# Nanobody designs against a bacterial acylphosphatase

The target is a bacterial acylphosphatase: MKAFHAFIEGEVQGVGFRYATLGRARLLGIQGWVRNTQDDEVEVWAQGEEGALASFLEWLHRGPVYAEVRNVRCTWREPRGDYSSFEIAF

The starting binder is a nanobody, numbered sequentially along its chain: EVQLVESGGGVVQPGGSLRLSCAASGFTIGTSNMYWYRQAAGIERELIASIYDDGDLRYVKSVKGRFTISRDNSENTMYLQMNSLRAEDTGLYYCAKFNLGLPLKPGQTTDDLMYWGQGTLVTVSS

Every structure and outcome here is a computed prediction, not an experimental result.

Design 1. The replacement is L to F at position 100, in the binder's CDR3, where the leucine rests against target A54 and E58. In this model, the change appears to leave the binder better at binding the target. Phenylalanine meets the same helix residues, and its larger ring may cover them more fully. This design becomes the reference, the best so far, on which replacements are made and judged.

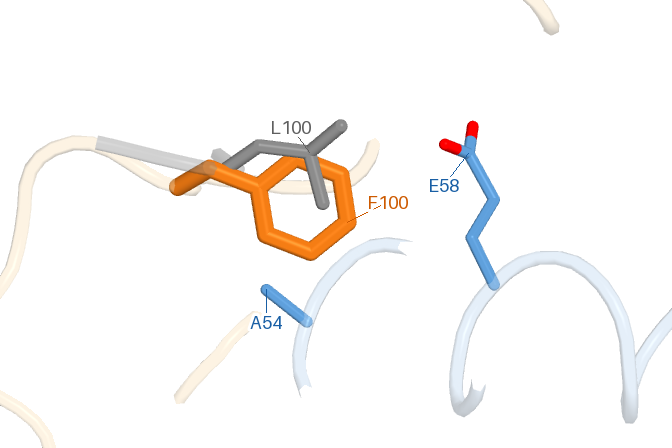
L to F at position 100 beside target A54 and E58, with the old side chain gray, the new one orange and target residues blue. Dashes in these pictures mark polar contacts in a single prediction; some don't hold up in repeat predictions, and the text doesn't count them.

Design 2. F to T at position 98 changes a CDR3 ring that lies against target E58 and H61. The predicted binding outlook is likely negative, and the reference stands. Threonine touches and hydrogen-bonds to E58 but loses H61. Binder Y35 now reaches target H61, and binder F100 reaches target L57, yet these gains apparently do not make up for the ring.

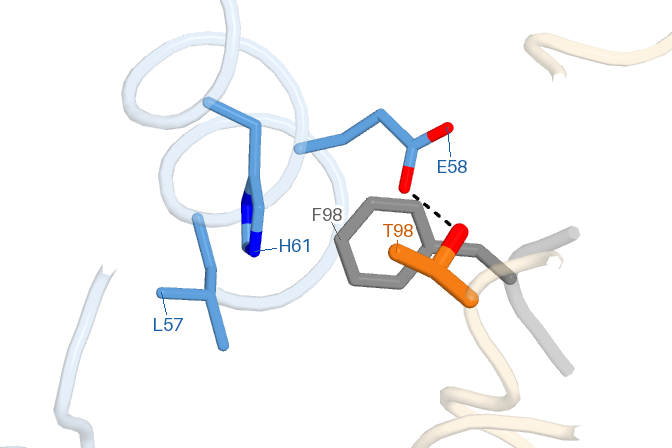
F to T at position 98, with target L57, E58 and H61.

Design 3. F to K at position 98 exchanges the same ring, against target E58 and H61, for a flexible, positively charged chain. As far as binding goes, the replacement is predicted to be highly detrimental, and it is dropped. Lysine finds no lasting contact, even with the acidic E58. This patch seems to reward ring packing over an opposite charge.

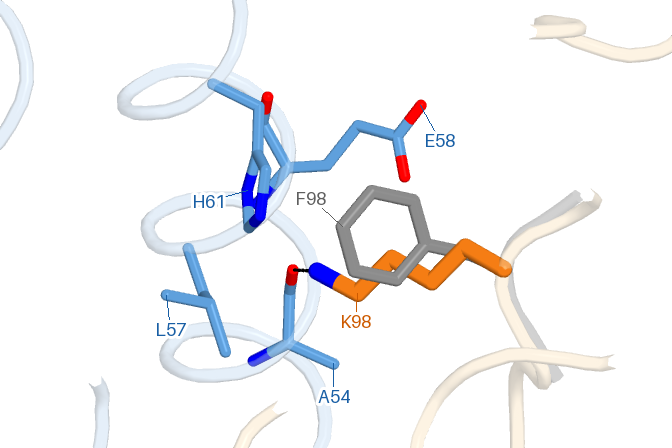
F to K at position 98, with target A54, L57, E58 and H61.

Design 4. The replacements are D to S at position 56 and R to Y at position 58, in CDR2, and G to D at position 107, in CDR3. Binder D56 forms a salt bridge with target R62, binder R58 hydrogen-bonds to that residue's backbone, and the glycine pairs backbone to backbone with target W76. In this variant, the binder's predicted hold on the target is far weaker, so the reference stays. The binder cannot be placed reliably on the target, leaving no contacts to explain the loss or assign it to one replacement.

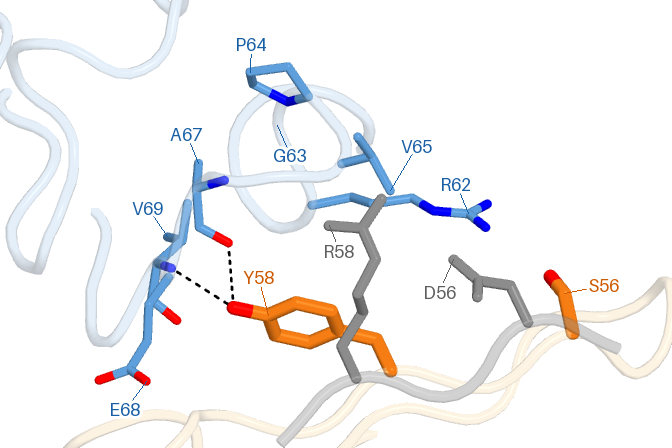
R to Y at position 58 and D to S at position 56, with target R62 to V65 and A67 to V69.

Design 5. G to A at position 107 adds a methyl group where the binder's backbone bonds to that of target W76. The modelled interface is plausibly less stable, and glycine stays. Alanine only grazes target T75 and W76, and the backbone bond disappears, as do those from binder L104 to target K2 and E50. The loop probably needs glycine's small size or backbone freedom to settle against the target strand.

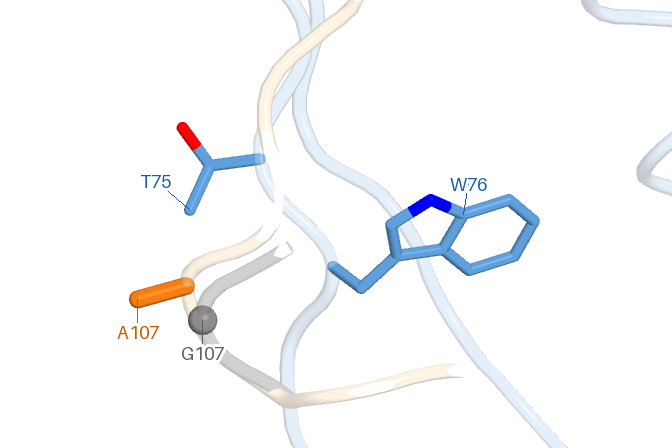
G to A at position 107, with target T75 and W76.

Design 6. Q to Y at position 108 alters the next CDR3 residue, which also pairs with the backbone of target W76. Predicted affinity is essentially unaltered, and the replacement is not kept. Tyrosine preserves the bond and adds packing against W76 without evident benefit. The exchange may be tolerated because the bond uses only main-chain atoms.

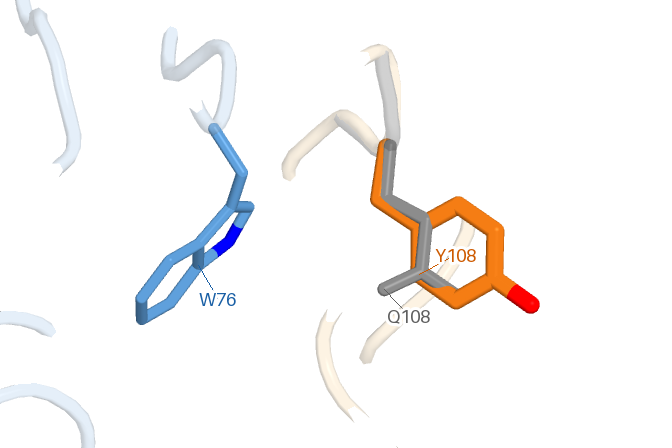
Q to Y at position 108, with target W76.

Design 7. D to Y at position 54, in CDR2, comes with L to Q at position 104, in CDR3. The aspartate forms a salt bridge with target R62, while the leucine lies against target E50 and W76 and bonds through its backbone to target K2 and E50. In this model, the pair appears to leave the binder much worse at binding, and it is discarded. Tyrosine trades the salt bridge for a hydrogen bond and packing with R62, and glutamine keeps the leucine's contacts except the bond to E50. A polar amide may suit the surface of W76 poorly, though its effect cannot be separated from the tyrosine's.

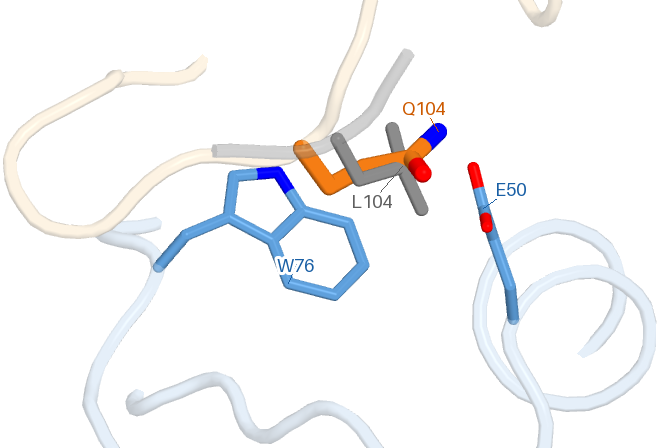
L to Q at position 104, with target E50 and W76.

Design 8. The replacements are Y to R at position 59, F to V at position 100 and L to W at position 104. The CDR2 tyrosine only brushes target E68, the phenylalanine covers target A54 and E58, and the leucine sits against target E50 and W76. The computed binding outlook is likely neutral, and the reference is unchanged. Neither arginine nor valine holds a contact, while tryptophan spreads over target L53, A54 and W76. Its reach may offset the packing lost at position 100, although no replacement is isolated here.

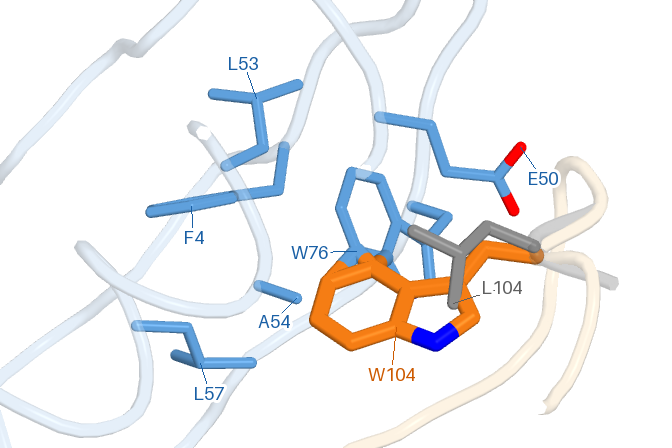
L to W at position 104, with target F4, E50, L53, A54, L57 and W76.

Design 9. N to S at position 33 shortens a CDR1 side chain that hydrogen-bonds to target E58. As far as binding goes, the replacement is predicted to be about neutral, and it is not carried forward. Serine hardly reaches E58, while binder R58 gains a bond to the backbone of target P64. The asparagine's bond is either worth little or compensated elsewhere.

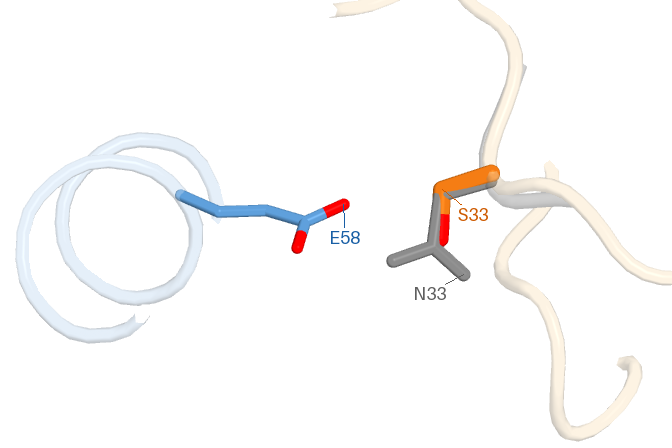
N to S at position 33, with target E58.

Design 10. This design combines Y to E at position 52, D to W at position 54 and F to D at position 100. In CDR2, the tyrosine leans on target R62 and the aspartate pairs with its charge; in CDR3, the phenylalanine covers target A54 and E58. The binder's hold on the target is expected to be far weaker, and the reference stands. No dependable bound arrangement emerges. An acid near target E58 could be repelled, but the cause remains unresolved.

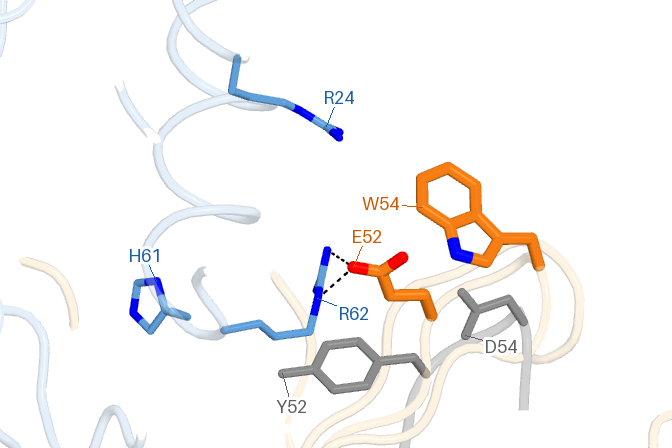
Y to E at position 52 and D to W at position 54, with target R24, H61 and R62.

Design 11. R to I at position 58 accompanies L to F at position 104. The arginine bonds to the backbone of target R62 while sitting near its like charge, and the leucine contacts target E50 and W76. The modelled interface is plausibly as stable as before, and neither replacement is kept. Isoleucine rests against R62, and phenylalanine adds target A54 to the leucine's contacts. Relief of charge repulsion may balance the lost hydrogen bond, and position 104 again seems to accept a large hydrophobic group.

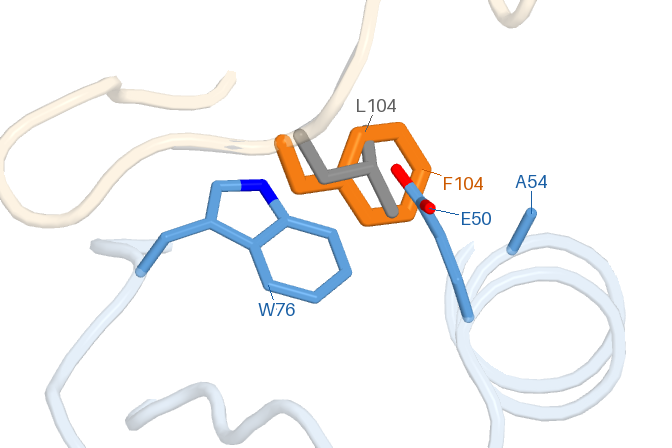
L to F at position 104, with target E50, A54 and W76.

Design 12. CDR3 receives L to Q at position 104, G to V at position 107 and T to L at position 110. The leucine touches target E50 and W76, the glycine pairs with the W76 backbone, and the threonine bonds to the backbone of target V72 and C74. Predicted affinity is severely compromised, and the reference stays. Glutamine loses steady contact, valine merely skims target T75, and the new leucine meets target H61 instead of the strand. Binder P106 also leaves target R77 and E78. The loop seems to peel away, consistent with design 5, though all three replacements may contribute.

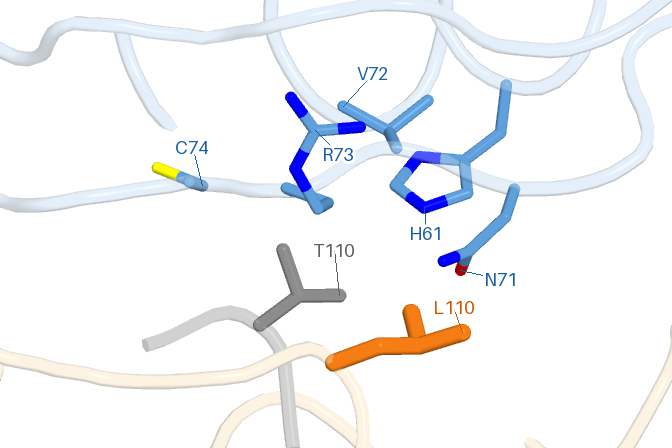
T to L at position 110, with target H61 and N71 to C74.

Design 13. D to Q at position 54 and R to Q at position 58 neutralize two CDR2 residues, which respectively form a salt bridge with target R62 and bond to its backbone. In this model, the pair appears to leave the binder no better or worse at binding, and it is not retained. Binder Q54 has no stable contact, and binder Q58 only grazes target R62 and A67. Removing an attraction and a repulsion together may roughly cancel.

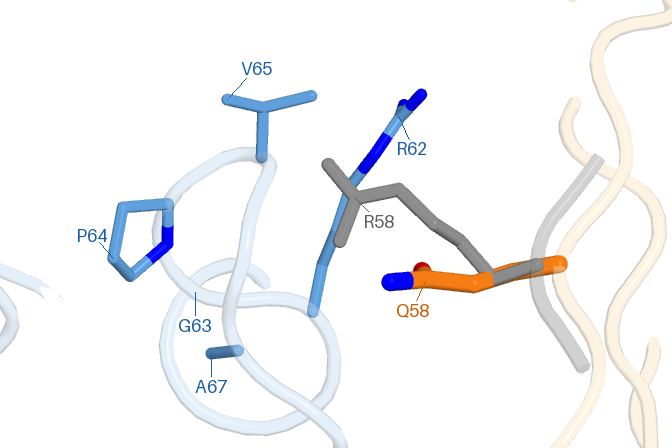
R to Q at position 58, with target R62 to V65 and A67.

Design 14. D to G at position 56 removes a CDR2 side chain that lies against target R62 and forms a salt bridge with it. The predicted binding outlook is likely neutral, so aspartate stays. Glycine scarcely meets R62, but binder R58 gains contacts with target R62, P64 and V65. That adjustment may cover the loss, suggesting that this salt bridge is dispensable.

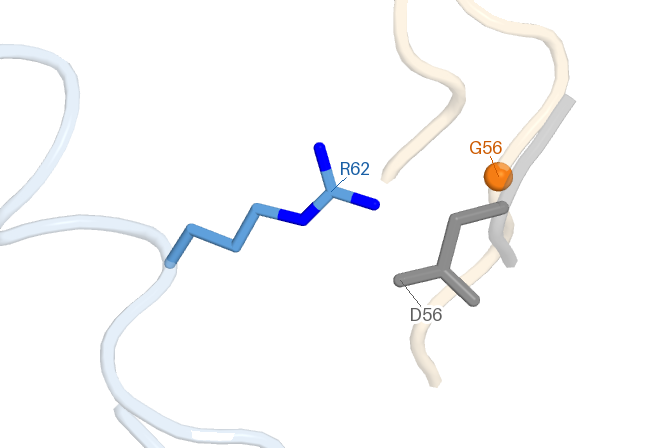
D to G at position 56, with target R62.

Design 15. Y to K at position 35 changes a CDR1 residue in only marginal contact with target E58. For binding, the replacement is predicted to be detrimental, and it is dropped. Lysine just brushes target H61, and binder T110 loses a hydrogen bond to the backbone of target C74. The direct contacts explain little; the tyrosine may help support CDR3.

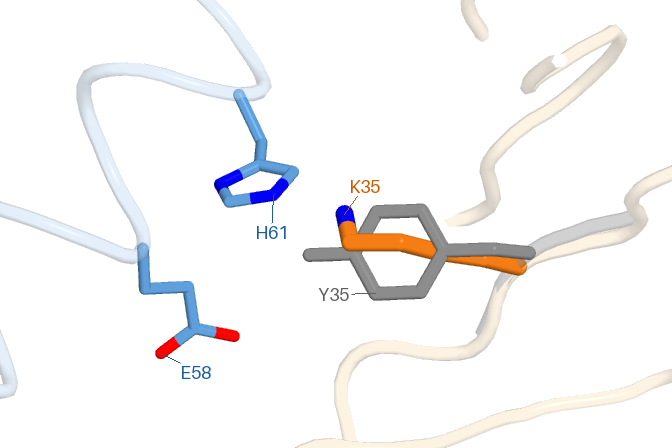
Y to K at position 35, with target E58 and H61.

Design 16. L to I at position 104 is paired with Q to L at position 108. The old leucine lies against target E50 and W76, and the glutamine pairs with the W76 backbone. In this variant, the binder's predicted hold on the target is stronger, making it the new reference. Isoleucine keeps the packing and the backbone bond to target K2, though not the one to E50. Binder L108 keeps its backbone bond and now presses against W76. A better hydrophobic fit around W76 is plausible, but tyrosine adds packing there without benefit in design 6, and neither replacement can be credited alone.

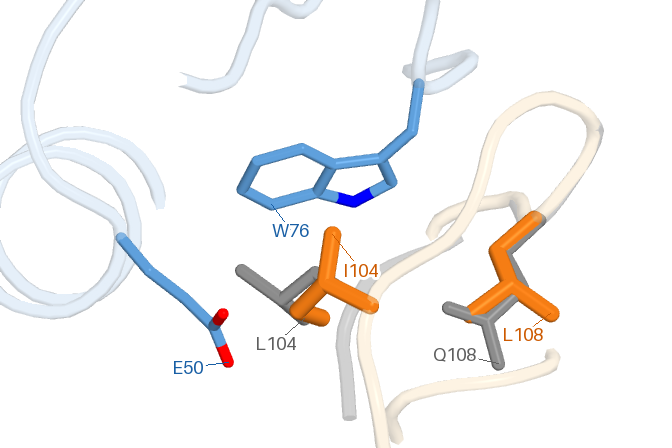
L to I at position 104 and Q to L at position 108, with target E50 and W76.

Design 17. The replacements are S to A at position 32, L to I at position 102 and T to N at position 110. The CDR1 serine has no lasting target contact, the CDR3 leucine skims target E50, and the threonine bonds to the backbone of target V72 and C74. The modelled interface is plausibly more stable, and this design becomes the reference. Alanine and isoleucine remain as peripheral as their predecessors. Asparagine keeps the backbone pairing with C74 and trades the other strand bonds for one to target H61, while binder F98 gains target L57. Bridging strand and helix may help, though the other two replacements could act through loop shape.

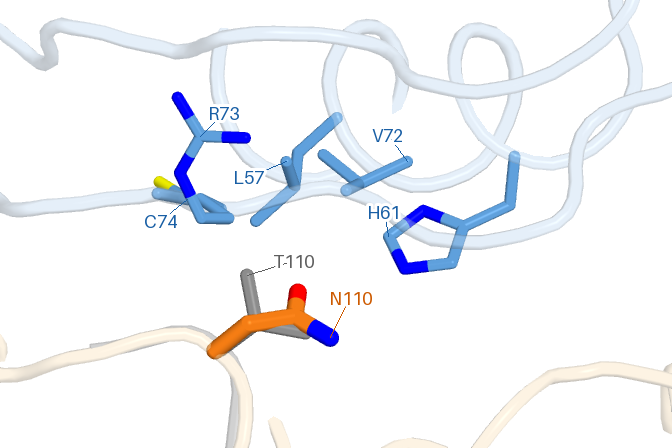
T to N at position 110, with target L57, H61 and V72 to C74.

Design 17 is the best overall and is predicted to bind far better than the start. It carries A32, F100, I102, I104, L108 and N110: EVQLVESGGGVVQPGGSLRLSCAASGFTIGTANMYWYRQAAGIERELIASIYDDGDLRYVKSVKGRFTISRDNSENTMYLQMNSLRAEDTGLYYCAKFNFGIPIKPGLTNDDLMYWGQGTLVTVSS

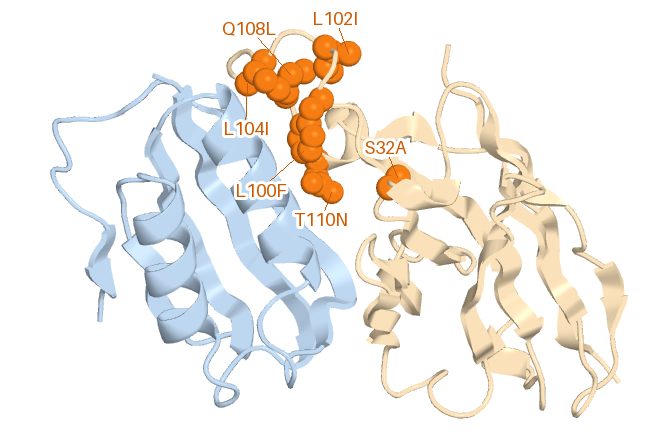
The final complex, with the target pale blue, the binder pale orange and side chains that differ from the start as orange spheres.

The predictions favor a binder whose CDR3 covers the target helix from E50 to H61 and pairs with the target strand at C74 and W76. On the binder, they favor phenylalanine at positions 98 and 100, a hydrophobic side chain at 104 and glycine at 107. Isoleucine at 104 with leucine at 108 suits target W76, and the best combination has a hydrogen-bonding asparagine at 110.

Binder Y52, D54, D56 and R58 surround target R62, but several changes at 54, 56 and 58 are tolerated, as is serine at 33. Binder framework residues L47, V60 and K61 meet target E68 and R70, and their preferences are untested. The predictions disfavor threonine or lysine at 98, lysine in place of tyrosine at 35, and even a methyl group at 107. Glutamine at 104, aspartate at 100 and leucine at 110 also warrant caution, though they appear only in combinations.